Client: The target is D-aminoacyl-tRNA deacylase, an enzyme that removes D-amino acids from mischarged tRNAs.

Its sequence is: MRAVIQRVRAAKVTVLDELVSSIGPGLCVLVGIKCSDTTTDVEYLVRKILALRLFEDEGKRWQKSVKDLQLDILCVSQFTLYHRLKGNKPDFSAAMKGEDANQLYNHFLDRLRQSYDASKIQDGKFGAYMQVHIENDGPVTIELESPQPKHSEECVDK

The starting minibinder, of 66 residues, is: GIESVVFNDRFYANKDGRGALILTAIIRYKDGSYTQYQKIVNMNAKDPDVQKKAAAERQKFRDEYQ

What site does it occupy?

Consultant: An exposed strand edge. The binder's third strand pairs with it through backbone hydrogen bonds to target Met130, Val132, Ile134 and Asn136, while its first two strands cover target Phe79 and Phe92. Every structure and binding verdict here is computed, not measured.

Client: Should the binder mutant p.Tyr12Gln/p.Arg18Asn/p.Ile40Phe/p.Glu57Arg be considered a downgrade from the start?

Consultant: Yes, a large predicted downgrade. Originally, binder Tyr12 and Arg18 lie against target Phe79, and binder Ile40 against target Leu30 and Val132. The mutant cannot be placed reliably. Disturbing both patches may be too much, but no single change can be blamed.

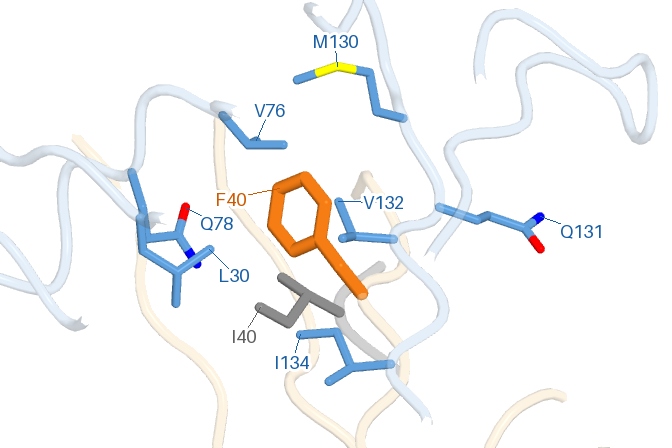
The p.Ile40Phe change is overlaid on the earlier pose, old side chain gray and new orange, with target residues including Leu30 and Val132 in blue. Each close-up shows one of several predicted models, with close polar atoms joined by dashes; only those that persist from model to model count as bonds in the text.

Client: What is the expected effect of p.Lys15Arg/p.Arg18Ile/p.Tyr34Trp/p.Gln38Ala?

Consultant: It is expected to diminish binding greatly. Alanine cannot reproduce binder Gln38's hydrogen bond to target Gln6, and the residues meeting target Phe79 and Pro139 also change. Without a dependable pose, the cause stays open.

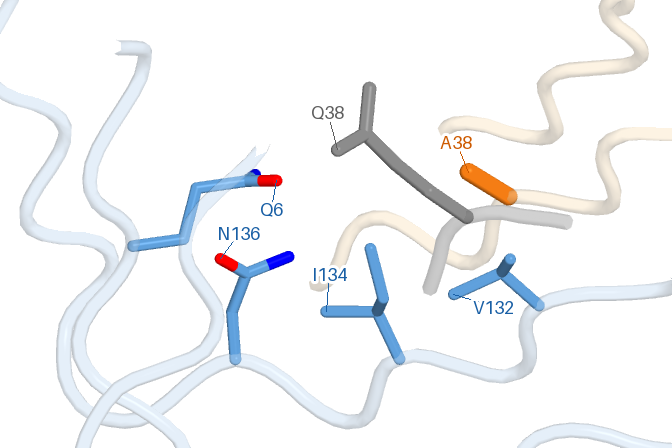
The p.Gln38Ala change is shown with target Gln6, Ile134 and Asn136.

Client: Is binding lower or higher after p.Tyr12Ile/p.Tyr34Asp?

Consultant: Lower, by prediction. Binder Ile12 keeps tyrosine's contacts with target Thr80 and Phe92 but misses Phe79. Binder Asp34 gives up target Pro139 and only grazes Gly138. Losing both rings plausibly leaves less nonpolar surface buried.

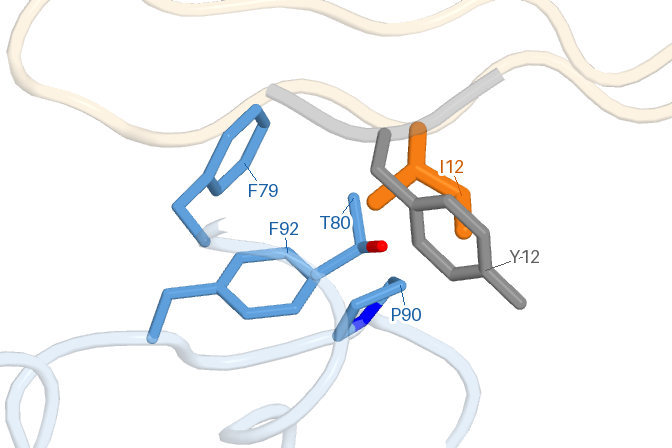
The p.Tyr12Ile change is shown with target Phe79, Thr80 and Phe92.

Client: Is p.Asn14Asp/p.Asn44Asp a downgrade?

Consultant: No, a predicted upgrade, and it becomes the incumbent, the design that subsequent changes build on. Like the asparagines, binder Asp14 meets target Phe79 and Phe92, and binder Asp44 meets target Tyr129. Elsewhere, binder Asp16 gains a salt bridge to target Lys97, binder Tyr12 reaches target His83, and binder Asn42 trades packing against target Met130 for a hydrogen bond to its backbone. Extra negative charge may suit the region around that lysine, though neither change is isolated.

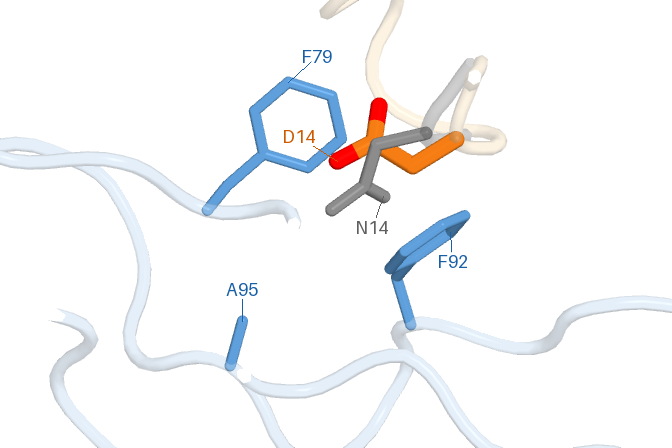
The p.Asn14Asp change is shown with target Phe79, Phe92 and Ala95.

Client: What effect should I expect from p.Arg18Met/p.Ile40Trp?

Consultant: Much weaker predicted binding. Both positions keep their partners, with binder Met18 adding target Tyr129 and binder Trp40 adding target Gln78. However, the newly gained contact with target His83 and hydrogen bond to Met130 disappear. The bulky indole may shift the fit, so touching more residues need not help.

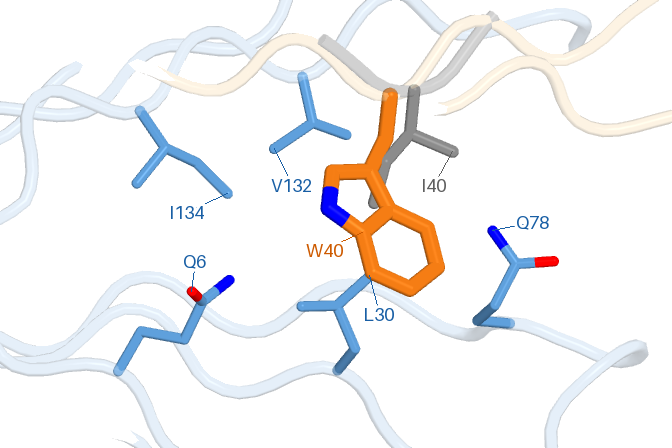
The p.Ile40Trp change is shown with target Leu30, Gln78 and Val132.

Client: Does p.Ile22Val/p.Tyr34Pro leave binding lower or higher?

Consultant: Neither; the prediction is essentially the same, and the incumbent stays. Binder position 22 loses a marginal touch on target Thr80, and proline exchanges tyrosine's contact with target Pro139 for a brush with Gly138. Binder Tyr12 picks up target Phe79. The aromatic ring at binder position 34 seems dispensable.

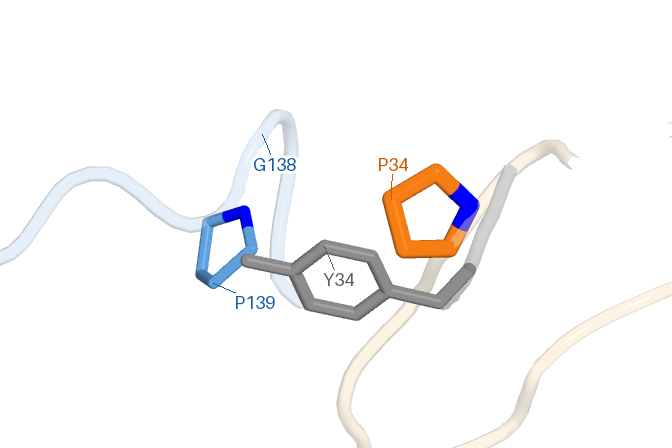
The p.Tyr34Pro change is shown with target Gly138 and Pro139.

Client: Would p.Tyr12Arg/p.Asp16Arg/p.Ile40Val/p.Lys60Glu count as a downgrade?

Consultant: Yes, a severe one in the prediction, with no trustworthy placement. Arginine replaces binder Asp16's attraction to target Lys97 with a like charge, and another arginine replaces the ring lying against target His83 and Phe92. Either could hurt, as could trimming binder Ile40.

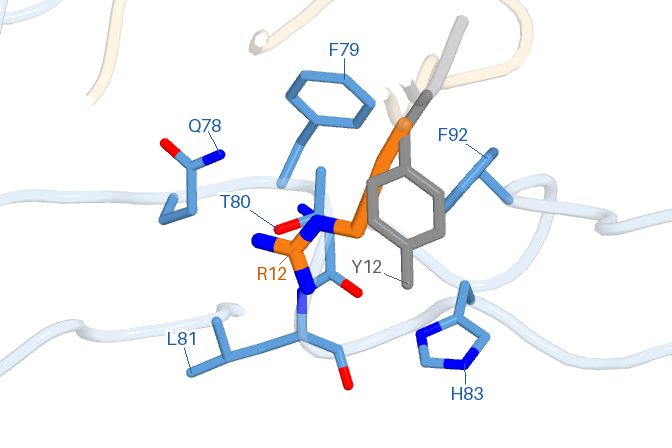
The p.Tyr12Arg change is overlaid on the earlier pose beside target Thr80, His83 and Phe92.

Client: How is p.Gln36His/p.Gln38Thr expected to affect binding?

Consultant: It is expected to diminish it. Binder His36 retains contacts with target Asn136 and Pro139, even adding a hydrogen bond to the former. Binder Thr38 preserves pairing with target Ile134 but loses the bond to Gln6. Threonine's shorter reach is a possible cause.

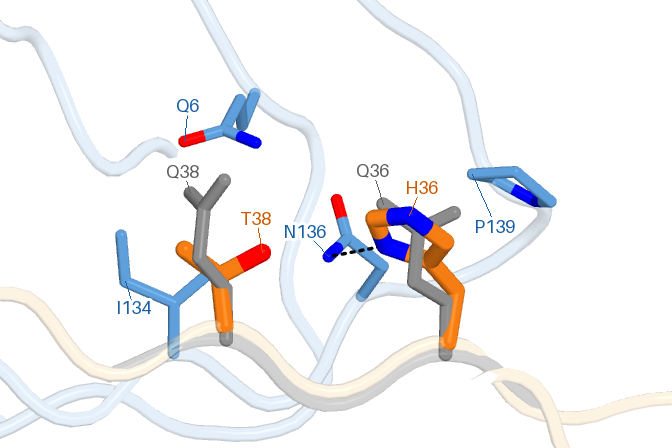
The p.Gln36His/p.Gln38Thr changes are shown with target Gln6, Ile134, Asn136 and Pro139.

Client: Lower or higher after p.Tyr12Thr/p.Arg18Glu/p.Gly19Tyr/p.Gln38Ser?

Consultant: Far lower, as modelled, and the new contacts are too uncertain to read. Small side chains replace the ring against target Phe92 and the amide reaching target Gln6, while two residues near target Phe79 also change. Several losses may add up.

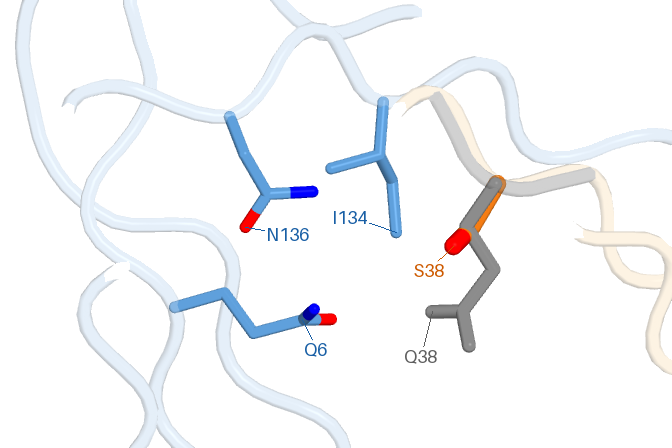
The p.Gln38Ser change is shown with target Gln6, Ile134 and Asn136.

Client: Is p.Gly19Ile/p.Lys60Asn a step down from the incumbent?

Consultant: Yes, a predicted downgrade. Binder position 19 still only skims target Phe79, and binder position 60 loses a faint contact with target Asp17. Binder Val41 leaves target Gln131, while binder Asp44 gains a hydrogen bond to target Tyr129. These small shifts do not clearly explain the result.

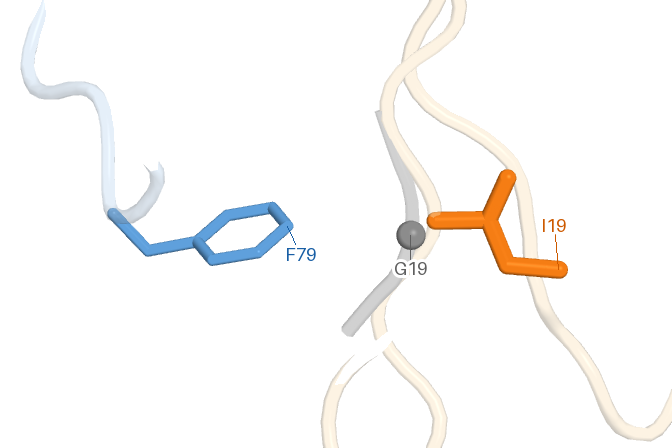
The p.Gly19Ile change is shown with target Phe79.

Client: Briefly, what is the expected effect of p.Asp14Leu/p.Ala20Leu/p.Tyr37Phe/p.Glu57Leu?

Consultant: Sharply diminished predicted binding, with no settled pose. Binder Asp14 and Ala20 already sit against target Phe79, so leucines might crowd it despite their compatible nonpolar chemistry. Removing two negative charges could also matter.

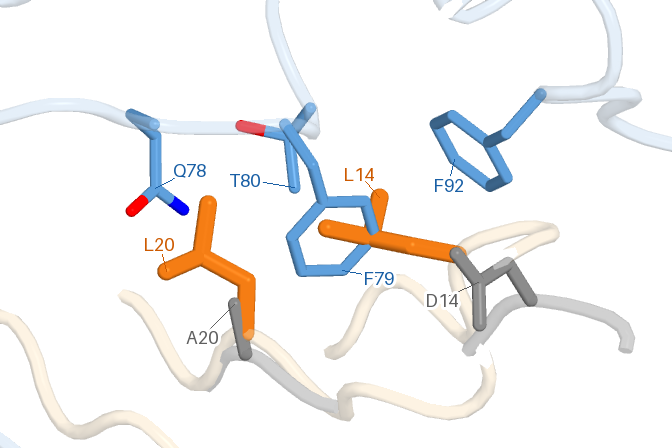
The p.Ala20Leu/p.Asp14Leu changes are overlaid on the earlier pose near target Phe79 and Phe92.

Client: Is binding lower or higher with p.Asp14Leu/p.Ile40Gln/p.Asn42Gln/p.Met43Trp?

Consultant: It is predicted to be much lower, and no reliable arrangement emerges. Binder Ile40 faces target Leu30 and Val132, whose side chains offer glutamine's amide no hydrogen-bond partner. That mismatch is one candidate among the four changes.

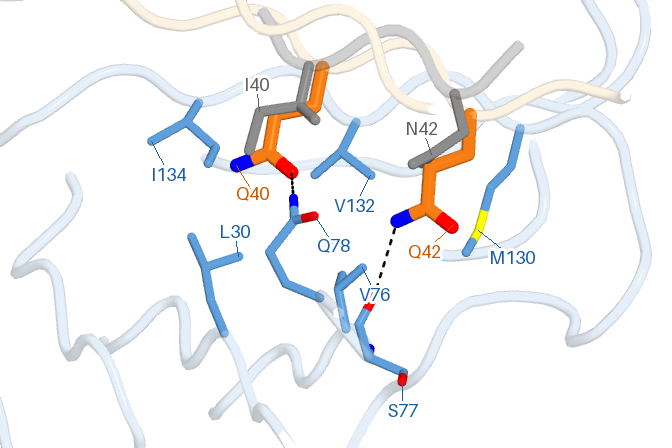
The p.Ile40Gln/p.Asn42Gln changes are shown with target Leu30, Met130 and Val132.

Client: Should p.Ile26Asn/p.Tyr34Val/p.Lys39Leu/p.Asn42Phe be considered a downgrade?

Consultant: No, a predicted upgrade, and all four changes enter the incumbent. Binder Phe42 loses asparagine's side-chain hydrogen bond but keeps the strand pairing, and extends its packing from target Tyr129 to Val76, Gln78 and Met130. Binder Leu39 retains target His133 while releasing Gln131. Binder Val34 only skirts target Pro139, and binder position 26 still has no steady partner. The bond to target Gln6 and binder Ile40's packing against target Val132 both lapse. Added nonpolar burial may compensate, but the credit belongs to the set.

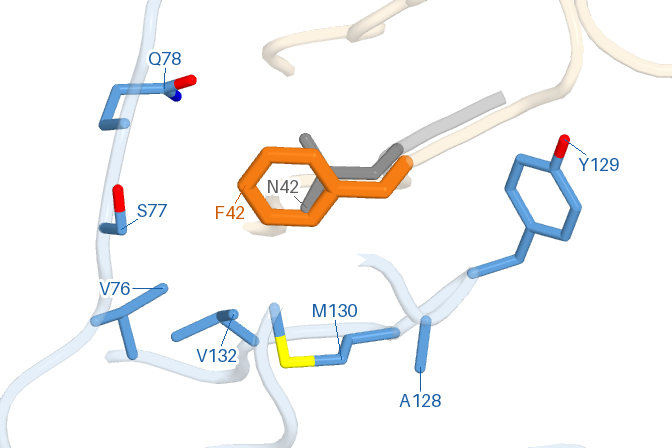
The p.Asn42Phe change is shown with target Val76, Gln78, Tyr129 and Met130.

Client: What should p.Gly19Ala/p.Phe42Asn do to binding?

Consultant: It is expected to have essentially no effect, so the incumbent stands. Binder Ala19, like glycine, hardly meets target Phe79. Binder Asn42 surrenders the ring's extra packing but recovers its hydrogen bond to target Met130, and binder Ile40 regains target Val132. This looks like an even trade, and cautions against crediting phenylalanine alone for the previous gain.

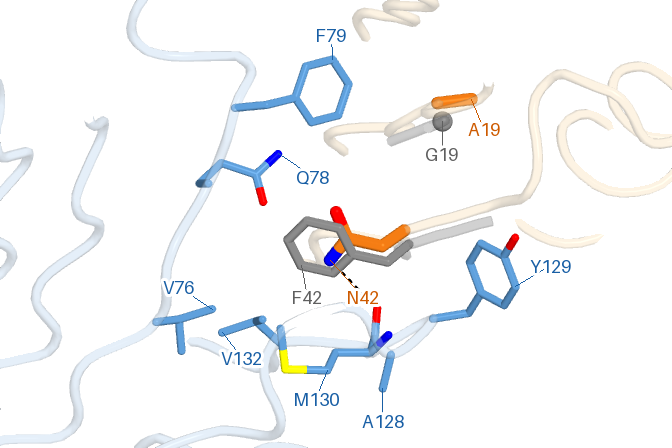
The p.Phe42Asn/p.Gly19Ala changes are shown with target Phe79, Tyr129 and Met130.

Client: Does binding come out lower or higher after p.Arg18Glu/p.Val34Asp/p.Phe42Ser/p.Met43Leu?

Consultant: Lower, in the prediction. Binder Ser42 hydrogen-bonds to target Met130 but loses Val76 and Gln78, and binder Tyr12 loses target His83. Binder Glu18 still meets target Phe79, while the other two changes remain peripheral. New salt bridges to target Lys97 and Asp17 apparently fail to offset the losses.

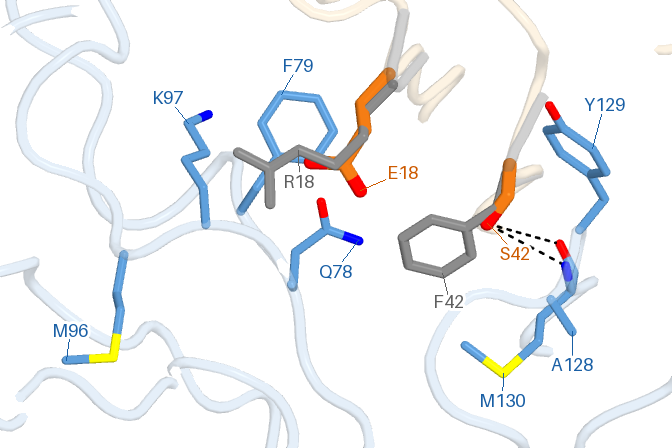
The p.Phe42Ser/p.Arg18Glu changes are shown with target Phe79, Lys97, Tyr129 and Met130.

Client: Is the p.Tyr37Pro/p.Phe42Asn mutant a downgrade?

Consultant: Yes, as computed. Binder Pro37 loses tyrosine's contact with target Glu135, and neighboring binder Gln36 loses its backbone bond to target Asn136. Binder Asn42, here bonding to target Gln78 and Met130, is tolerated in an earlier mutant. Suspicion therefore falls on proline, which lacks a backbone NH and tends to distort strands.

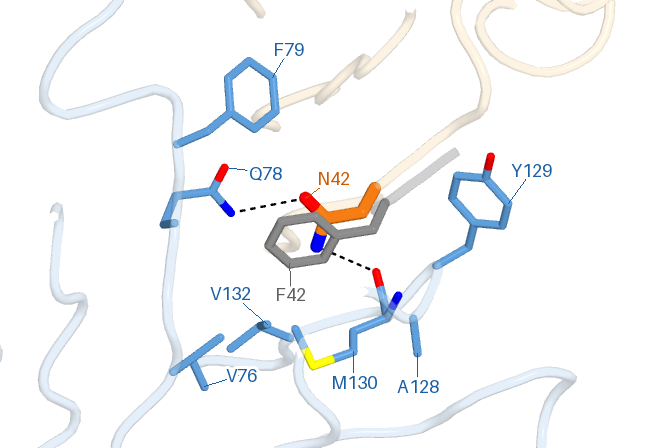
The p.Phe42Asn change is shown with target Gln78, Tyr129 and Met130.

Client: What is the expected effect of p.Arg18Tyr/p.Ile22Val/p.Met43Leu/p.Glu57Val?

Consultant: Binding is expected to diminish. Binder Tyr18 keeps target Phe79 and adds Tyr129 and a bond to Ala128's backbone, and the bond to target Gln6 returns. But binder Val57 cannot make glutamate's hydrogen bond to target Gln131, and binder Tyr12, Asp14 and Ala20 lose target His83, Phe92 and Phe79, respectively. The new ring may gain at its neighbors' expense.

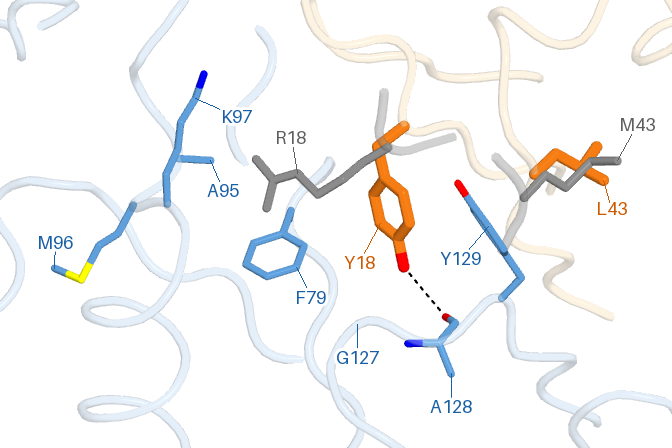
The p.Arg18Tyr/p.Met43Leu changes are shown with target Phe79, Ala128 and Tyr129.

Client: Is binding lower or higher after p.Asp14Asn/p.Gln38Tyr?

Consultant: Predicted lower. Binder Asn14 keeps target Phe79 but loses Phe92, and binder Glu57 loses its bond to target Gln131. Binder Tyr38 maintains the pairing and adds packing against target Ile134. This fits a preference for aspartate at binder position 14, although the tyrosine could also be responsible.

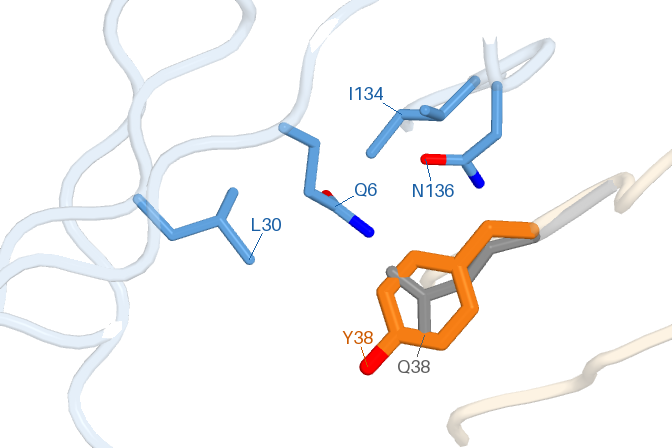
The p.Gln38Tyr change is shown with target Gln6, Leu30 and Ile134.

Client: Which design is best overall?

Consultant: The one carrying p.Asn14Asp/p.Ile26Asn/p.Tyr34Val/p.Lys39Leu/p.Asn42Phe/p.Asn44Asp. It is predicted to bind better than the start, with a confidently modelled interface.

Its sequence is: GIESVVFNDRFYADKDGRGALILTANIRYKDGSVTQYQLIVFMDAKDPDVQKKAAAERQKFRDEYQ

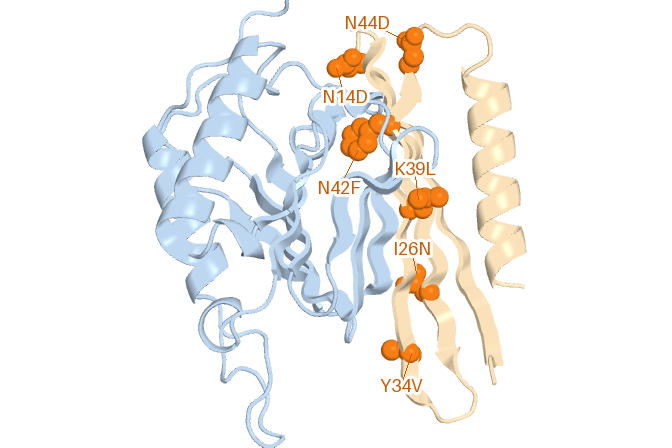
The whole final complex shows the target in pale blue and the binder in pale orange, with side chains that differ from the start as orange spheres.

Client: What does this target want from a binder?

Consultant: The predictions favor an unbroken strand in which binder positions 36, 38, 40 and 42 pair with target Asn136, Ile134, Val132 and Met130. On the binder, they favor a medium-sized nonpolar isoleucine at 40, glutamine at 38, and either a packing phenylalanine or a hydrogen-bonding asparagine at 42. Position 34 needs no aromatic ring.

Around target Phe79 and Phe92, they favor the binder's aromatic Tyr12, long Arg18 and small Ala20. They also favor acidic binder residues at 14 and 44, with Asp16 facing target Lys97.

They discourage proline at binder position 37, bulky or polar replacements at 40, and added contacts that displace existing ones. Every mutant combines changes, so these preferences for individual positions remain inferences.